# Side chain by side chain: designing a nanobody against a DinB family protein

The target is a DinB family protein from Gammaproteobacteria.

Target sequence: MDLSSNFRMLAVYNQRMNKQLLRVCSKLTHEQLHQNTNSFFPTIMAHWNHILFGDLIMLQRLVANELVSVEATVLEKLPLAKSVSDTFASNLDSLSELRGLVDSIYIEITKQFTADSCNQIVRYTTTEGQVIERTVGEFCQHIFNHQTHHRGQLTCLLSQFGLDFGCTDLPMIVPEGIRT

Starting nanobody, numbered sequentially along the chain: QVQLVESGGGSVQAGGSLRLSCAASGNLWLVVAMGWFRQGPGKEREGVASIIRGTDSTYYTDSVKGRFTISQDNAKNTIYLQMNSLKPEDTAMYFCAGGQVYEGGALIPELWQYWGRGTQVTVSS

Computed backbone of the complex, before any changes:
């Protein structure tokens, strides 16, 4: 298994899990989605907006390094990530639409990777002004790790609201594995 | 992918004013910030002023604070530099820049990705 096939599998996992958890979140009221929890981010909506921030800023870096191609008409539909405190959607319907678009883009860009392209360098500047270089492999592993980490926080909150969020096991969510 | 076109340069006497414009076109989804940089004769390029697009976040080098004002018209994808109380020391080629740059790199030329051709500003004593 090479990194490129691994990332295609993880993009499918990401899309399916986001769809599943957003359906569970649709059982919550607007007030519950914005309720201050005693957790890492104040609310369920804040966790979702943070995952979007991570995915958007990382996509911006990949496109700026010319490591992936995305049609300009598709990019025009996306908000620009500028600050860790960005809020891209304030209601679940708008969030779900944007989350779905971003997930589809990650499905498509992971198809562009090869074993060799995963060794290329992503060069970018952090919000603090540090210049960072990482291989595409390291960079994309962080993207999917970050998504799963914060979805874990979301499942904890959903459980505290008494909601069954279903299975999260990779082999159950992506039974085809790397055979995409 | 991004084109930046400066205008408004010229010659002025000390104490005068000029206004620079920079229009951006192309894939502007790649441009988090826009800014102005300058290079005087025999000197290194230095940051002058910058702005995070669509926000009120602006940054200035100390030597221009109170004299220069950066502004933006987001509908036209254009930034401006209003330069007042000009000094001979302000004489330089002024460059518009754009990139995926945030607060920590707002005036550091090496961190900016897209550059215009520059416009000359000459301030005579």
């Amino acid at each position: 298994m090479d990194l490129s096939s691994n990332f295609r599998m993880l993009a499918v996992y990401n899309q399916r899990m986001n769809k599943q958890l957003l359906r569970v979140c649709s059982k919550l009221t607007h007030e519950q989605l914005h309720q201050n929890t005693n957790s890492f981010f104040p609310t369920i909506m804040a966790h979702w907006n943070h995952i979007l921030f991570g995915d958007l800023i990382m996509l911006q870096r990949l496109v700026a390094n010319e490591l992936v191609s995305v049609e300009a008409t598709v990019l025009e539909k996306l908000p620009l990530a500028k600050s860790v405190s960005d809020t891209f959607a304030s209601n679940l319907d708008s969030l779900s639409e944007l989350r779905g678009l971003v997930d589809s883009i990650y499905i498509e860009i992971t198809k562009q990777f090869t074993a060799d392209s995963c060794n290329q360098i992503v060069r970018y500047t952090t919000t603090e002004g540090q210049v960072i270089e990482r291989t595409v492999g390291e960079f994309c592993q962080h993207i999917f790790n970050h998504q799963t980490h914060h979805r874990g926080q979301l499942t904890c909150l959903l459980s505290q609201f008494g909601l069954d969020f279903g299975c999260t096991d990779l082999p159950m969510i992506v039974p085809e594995g790397i055979r995409t | 992918q991004v084109q930046l076109v400066e205008s408004g340069g010229g010659s002025v006497q000390a104490g005068g004013s000029l206004r620079l414009s920079c229009a951006a076109s192309g894939n502007l989804w790649l441009v988090v910030a826009m800014g102005w940089f300058r290079q005087g004769p025999g000197k290194e390029r230095e940051g002058v002023a910058s702005i995070i697009r669509g926000t009120d976040s602006t940054y200035y080098t100390d030597s221009v604070k109170g004299r220069f004002t950066i502004s933006q018209d987001n509908a036209k994808n254009t930034i401006y530099l209003q330069m007042n109380s000009l000094k001979p020391e302000d004489t330089a080629m002024y460059f518009c820049a754009g990139g995926q740059v945030y607060e920590g790199g707002a005036l550091i030329p090496e961190l900016w990705q897209y550059w215009g051709r520059g416009t000359q500003v000459t301030v005579s004593s």

All the structures and binding effects described here are computed predictions, not laboratory measurements.

## Design 1: What happens with lysine in place of Gly104 and isoleucine in place of Leu111?

Result: Predicted binding is essentially unchanged, so the starting nanobody remains the parent sequence, the one that new substitutions build on.

Both positions lie in the binder's CDR3 loop and initially only graze the target. Lys104 now rests against the target's Glu128, and Ile111 against its Val131. Opposite charges and paired hydrophobic groups look attractive, but together these contacts bring no net gain.

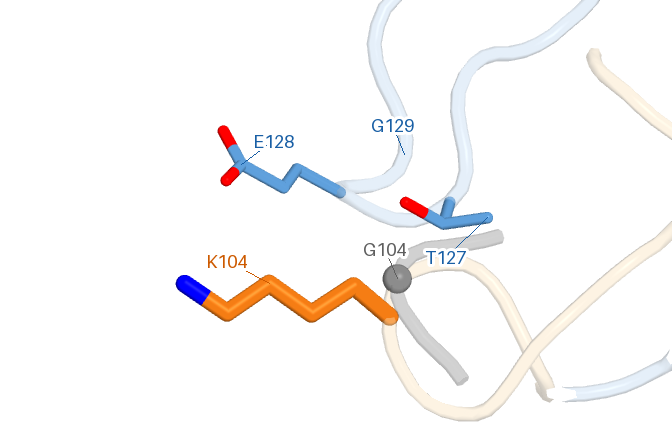
Lysine (orange, new) in place of Gly104 (gray, old), with target residues Thr127, Glu128 and Gly129 in blue. Throughout, dashed lines are the polar contacts of just the one model drawn; some don't hold up in repeat predictions, and the text doesn't count them.

## Design 2: What about isoleucine in place of Val31 and phenylalanine in place of Ile52?

Result: Predicted binding is far weaker, and both substitutions are dropped.

In the parent sequence, Val31 of CDR1 skims the target's Leu80, while Ile52 of CDR2 leans on its Lys82. The variant cannot be placed reliably on the target. Both new side chains are larger, so crowding is plausible, though either could be responsible.

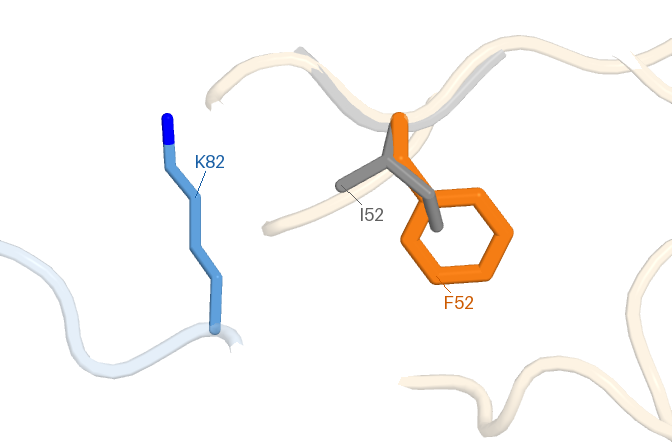
Phenylalanine in place of Ile52, overlaid on the parent's pose beside target Lys82.

## Design 3: How do phenylalanine in place of Trp29 and serine in place of Thr55 fare?

Result: This design outperforms the parent sequence in silico and replaces it.

Trp29 in CDR1 covers a largely hydrophobic target patch formed by Leu59, Gln60, Val63, Leu75, Leu78 and Leu80. Phenylalanine reaches the same residues but gives up tryptophan's hydrogen bonding to the target backbone at Leu78 and Pro79. The binder's Val32 also loses target Leu80, and its Gln100 loses a hydrogen bond to the backbone of target Gln60. In CDR2, Ser55 stays as marginal to target Lys82 as threonine.

The smaller ring may sit more comfortably, but the contacts do not explain the gain, and neither substitution can claim it alone.

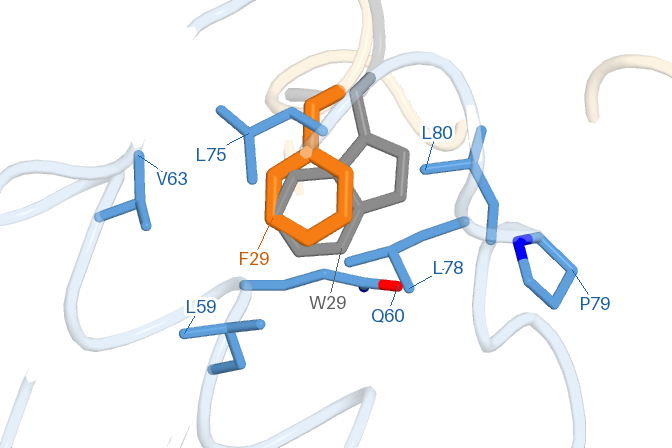
Phenylalanine in place of Trp29, among target Leu59, Gln60, Val63, Leu75, Leu78, Pro79 and Leu80.

## Design 4: What does leucine in place of Gln100 do?

Result: Predicted binding is stronger, and Leu100 joins the parent sequence.

Glutamine at this CDR3 position lies against Gln60 and Ala64 on a target helix, whereas leucine meets Gln60 and Arg61. Nearby, the binder's Phe29 gains a backbone hydrogen bond to target Gln60 while losing contact with Val63.

Here the credit belongs to a single substitution. Glutamine and arginine have polar tips but hydrocarbon stems, and leucine probably suits those stems without having an amide of its own to strip of water.

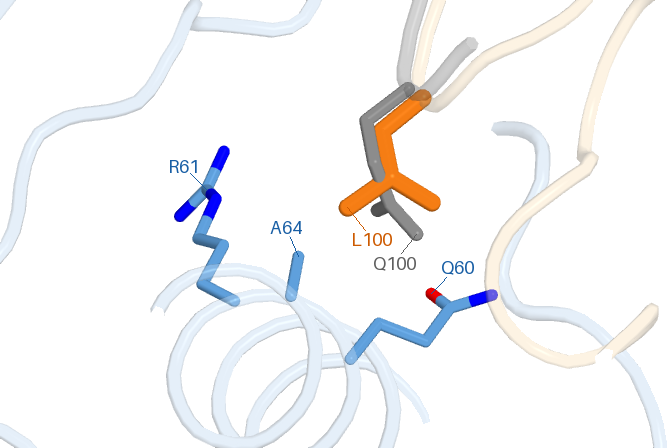
Leucine in place of Gln100, next to target Gln60, Arg61 and Ala64.

## Design 5: What follows from glutamate in place of Tyr102 and serine in place of Leu111?

Result: The pair is predicted to be very harmful and is not kept.

In the parent's CDR3, Tyr102 spans the target's Ile57, Lys82 and Thr127, and Leu111 now contacts its Thr125 and Gly129. The variant yields no trustworthy binding pose. Glutamate could in principle pair with Lys82, but losing an aromatic ring and a hydrophobic side chain together probably removes too much packing surface.

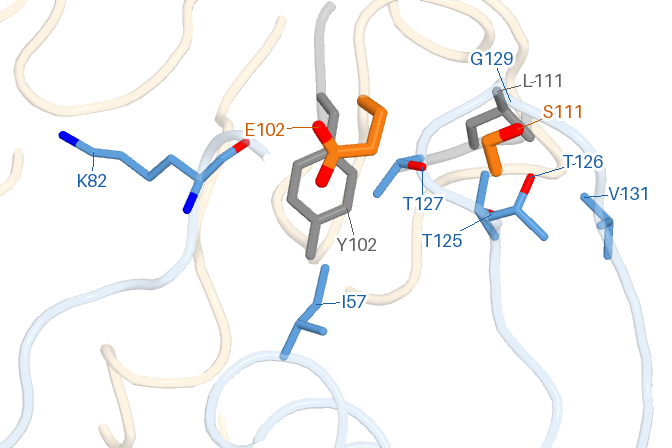
Glutamate in place of Tyr102 and serine in place of Leu111, with target residues including Ile57, Lys82, Thr125 and Thr127.

## Design 6: How does the binder respond to glutamate in place of Val31 and leucine in place of Val32?

Result: Predicted binding is sharply reduced, so both CDR1 valines stay.

Val31 sits at the edge of the target's Leu80, and Val32 presses against its Lys82. Without a dependable model of the new complex, the cause is uncertain. A charge near a hydrophobic residue could be costly, as could a longer side chain where valine already fits.

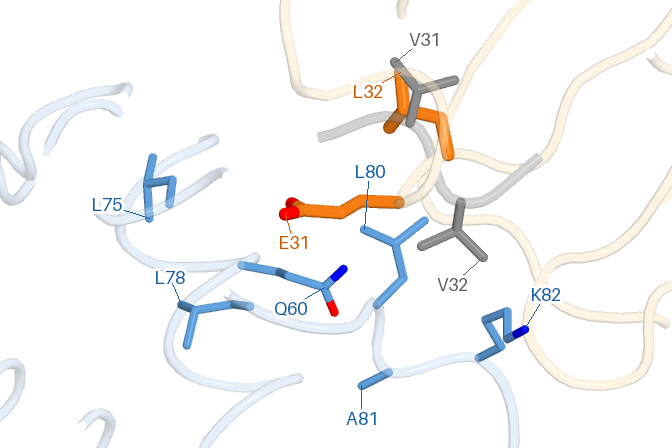
Glutamate in place of Val31 and leucine in place of Val32, overlaid on the parent's pose near target Leu80, Ala81 and Lys82.

## Design 7: What comes of isoleucine in place of Leu30 and proline in place of Ala106?

Result: Predicted binding is improved, and both substitutions enter the parent sequence.

In CDR1, Ile30 retains leucine's contacts with target Val63 and Ala64 and adds Gln60. The binder's Leu100 now reaches Ala64 too, although its Arg53 loses a backbone hydrogen bond to target Lys82 and its Leu111 leaves target Gly129. Position 106 in CDR3 makes no lasting contact before or after.

Isoleucine branches closer to the backbone and may fit the helix better, while proline may stiffen CDR3. Their contributions cannot be separated.

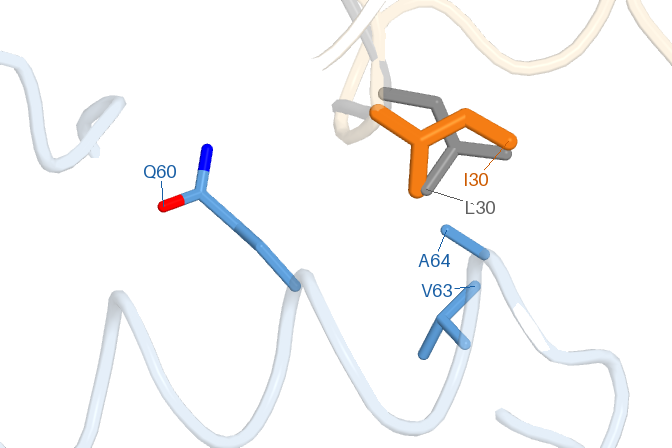
Isoleucine in place of Leu30, beside target Gln60, Val63 and Ala64.

## Design 8: What is the effect of tyrosine in place of both Asn27 and Ile30?

Result: The design underperforms badly in silico, leaving the parent sequence as it is.

Within CDR1, Asn27 only brushes the target's Val63 and Leu75, whereas Ile30 sits directly on the helix at Gln60, Val63 and Ala64. No convincing complex emerges with the tyrosines. A bulky ring may not fit at position 30, though Tyr27 could also contribute.

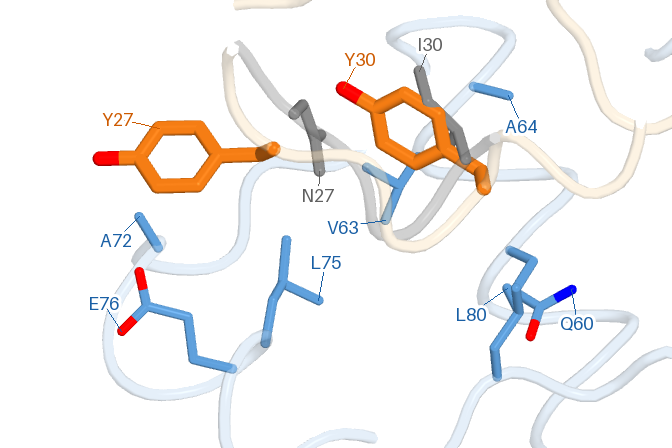
Tyrosine in place of Asn27 and Ile30, with target residues including Gln60, Val63, Ala64 and Leu75.

## Design 9: And threonine in place of both Ile30 and Tyr102?

Result: Much weaker predicted binding rules this pair out.

Threonine branches like isoleucine but offers less hydrophobic surface to the target's Val63 and Ala64. At binder position 102, it is far shorter than the ring that bridges target Ile57, Lys82 and Thr127. Thinning CDR1 and CDR3 contacts at once is a likely cause, but the variant's pose is too uncertain to confirm it.

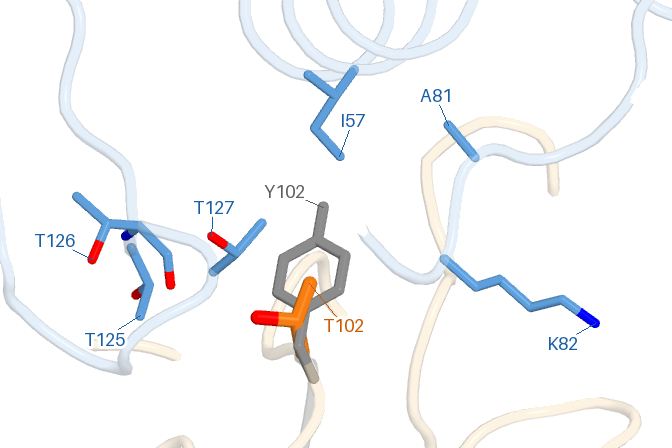
Threonine in place of Tyr102, with target residues including Ile57, Lys82 and Thr127.

## Design 10: What do aspartate in place of Ser55 and phenylalanine in place of Tyr102 change?

Result: Predicted binding is reduced, and the parent sequence stands.

Phe102 preserves the contacts with target Ile57, Lys82 and Thr127. Asp55, like serine, hardly engages Lys82 despite its complementary charge. The contacts therefore leave the decline unexplained, and it could reflect the missing hydroxyl, the added charge in CDR2, or both.

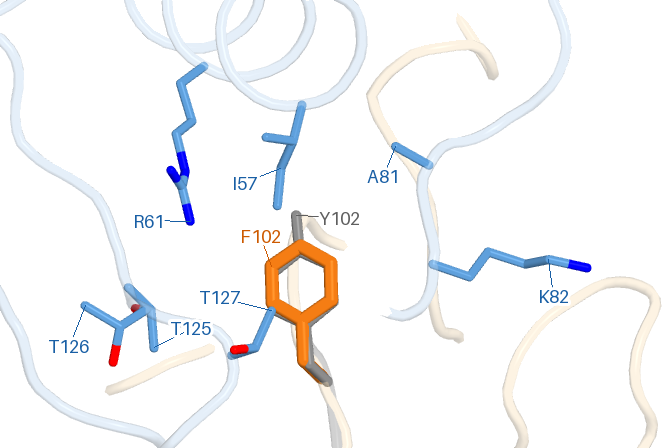
Phenylalanine in place of Tyr102, with target residues including Ile57, Arg61, Lys82 and Thr127.

## Design 11: Where do isoleucine in place of Gly54 and leucine in place of Tyr114 lead?

Result: Together they are predicted to be severely harmful, and neither is retained.

Gly54 in CDR2 has only a glancing contact with target Lys82, as does Tyr114 in CDR3 with target Ala64. Even so, the variant finds no reliable placement. These residues may support loop shape, since glycine permits backbone angles that isoleucine disfavors and tyrosine can brace a loop from within.

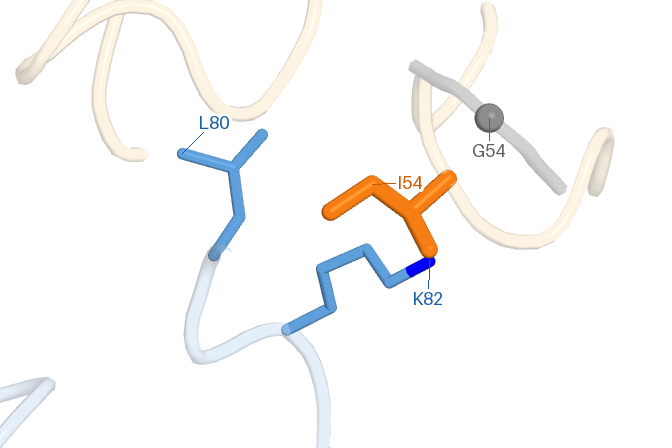
Isoleucine in place of Gly54, overlaid on the parent's pose near target Lys82.

## Design 12: What happens with isoleucine in place of Val32 and phenylalanine in place of Leu111?

Result: Predicted binding is much weaker, and the design is set aside.

Ile32 still meets target Lys82, while Phe111 trades the target's Thr125 for Val131. The binder's Arg53 regains its backbone hydrogen bond to Lys82. However, its Leu100 loses target Ala64, and a hydrogen bond between the backbones of binder Gly104 and target Thr127 disappears. The added bulk may nudge CDR3 out of position, disturbing contacts beyond the substituted sites.

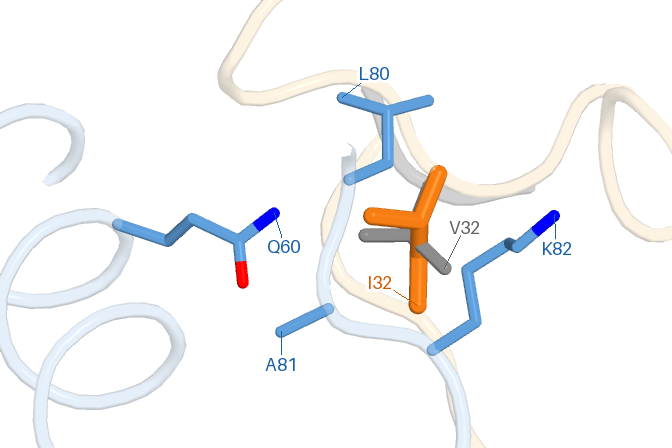
Isoleucine in place of Val32, near target Gln60, Leu80, Ala81 and Lys82.

## Design 13: How about threonine in place of Phe29 and glutamine in place of Val32?

Result: In silico, this design underperforms by a wide margin and is discarded.

The parent's Phe29 contacts target Leu59, Gln60, Leu75 and Leu78, and its Val32 lies along target Lys82. With polar residues at both sites, no well-defined pose is predicted. Threonine is probably too small and polar for the leucine-rich patch, and glutamine may add to the problem.

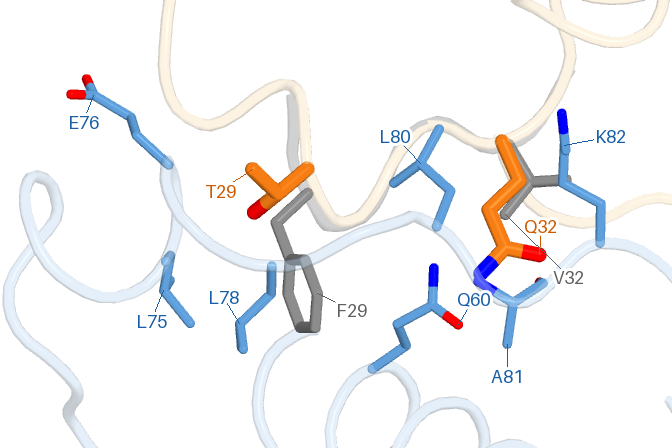
Threonine in place of Phe29 and glutamine in place of Val32, overlaid on the parent's pose near target Gln60, Leu75, Leu78 and Lys82.

## Design 14: How do methionine in place of Asn27 and alanine in place of Val31 fare?

Result: Predicted binding is weaker, so neither CDR1 substitution carries forward.

Met27 settles against target Val63 and Leu75, which asparagine scarcely reaches, and Ala31 remains at the fringe of target Leu80. These contacts do not account for the loss. Val31 may help organize the loop, or pinning down a flexible methionine may cost more than it returns.

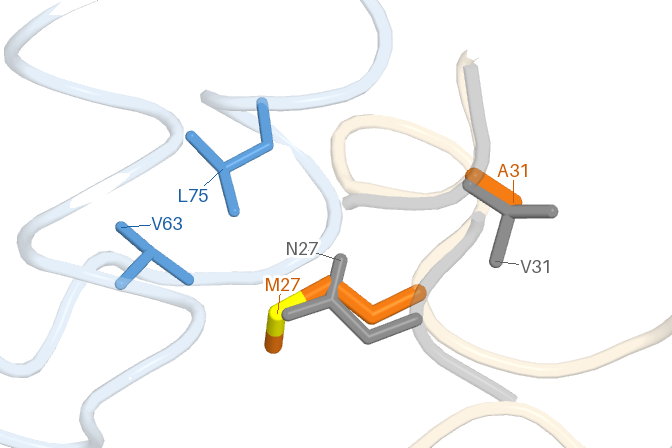
Methionine in place of Asn27 and alanine in place of Val31, with target Val63 and Leu75.

## Design 15: What does leucine in place of Phe29 do?

Result: Predicted binding is greatly reduced, and Phe29 stays.

Leu29 keeps the backbone hydrogen bond to target Gln60 and still contacts Gln60 and Leu78, but it no longer reaches Leu59 or Leu75. Because the substitution comes alone, it isolates this position. Hydrophobicity is apparently not enough, and the patch seems to need the breadth of an aromatic ring.

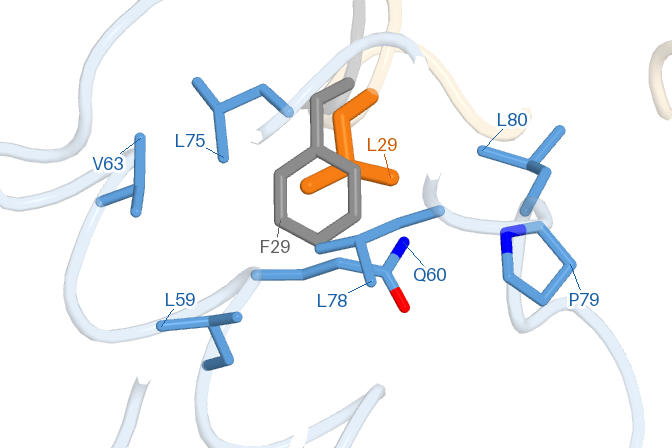
Leucine in place of Phe29, with target residues including Leu59, Gln60, Leu75 and Leu78.

## Design 16: What comes of alanine in place of Leu100 and aspartate in place of Gly104?

Result: The combination is predicted to be very harmful, and the parent sequence is kept.

Leu100 fits against target Gln60, Arg61 and Ala64, whereas alanine only skims Gln60 and Ala64. Asp104 loses glycine's backbone hydrogen bond to target Thr127 and finds no stable partner. Elsewhere in CDR3, Tyr102 gains a hydrogen bond to target Gln60 and a contact with Arg61, and Ile108 meets target Val131. The loop appears to rearrange without making up for its losses.

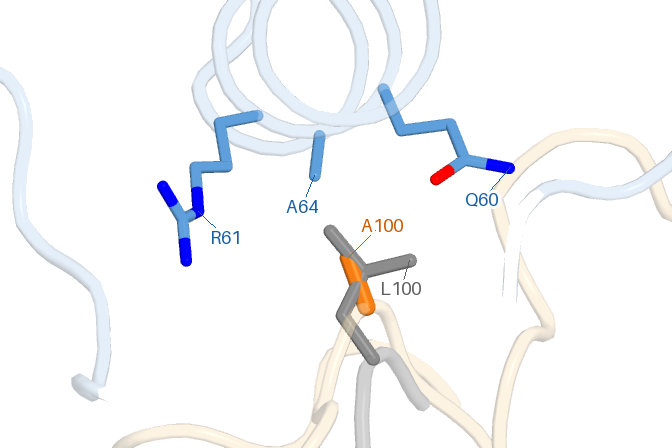
Alanine in place of Leu100, beside target Gln60, Arg61 and Ala64.

## The nanobody with Phe29, Ile30, Ser55, Leu100 and Pro106

Design 7, which also carries the substitutions from designs 3 and 4, is the best overall. Its predicted binding is far stronger than the starting nanobody's, and its interface is modelled with confidence.

Final sequence: QVQLVESGGGSVQAGGSLRLSCAASGNLFIVVAMGWFRQGPGKEREGVASIIRGSDSTYYTDSVKGRFTISQDNAKNTIYLQMNSLKPEDTAMYFCAGGLVYEGGPLIPELWQYWGRGTQVTVSS

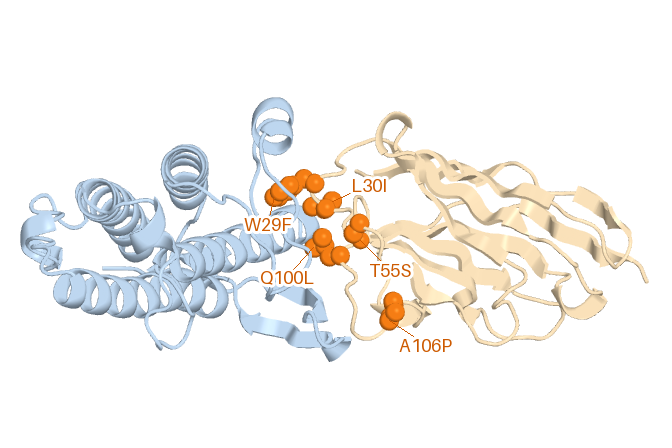
The whole final complex, with the target in pale blue, the binder in pale orange and side chains that differ from the start as orange spheres.

## What this target wants from a binder

The predictions favor well-fitted hydrophobic side chains around the target's Gln60 helix. Binder position 29 does best with an aromatic ring that reaches target Leu59, Leu75 and Leu78, and position 100 with leucine against target Gln60, Arg61 and Ala64. Single substitutions support both preferences. Isoleucine at binder position 30 completes this surface, although its gain comes jointly with Pro106.

On the less direct evidence of paired substitutions, the predictions also favor keeping the binder's Val32 and Ile52 against target Lys82, and its Tyr102 across target Ile57, Lys82 and Thr127. The binder's Gly104 and Leu111 hold the edge at target Thr127 and Thr125, though lysine and isoleucine are tolerated there in the starting nanobody.

The predictions argue against small or polar replacements at the main packing positions, extra bulk at binder positions 30 to 32, 52 and 54, and assuming that a lightly contacting residue is free to change. Shape appears to matter more than simply adding contacts, since a design can lose hydrogen bonds and improve in silico, or gain packing and fall behind.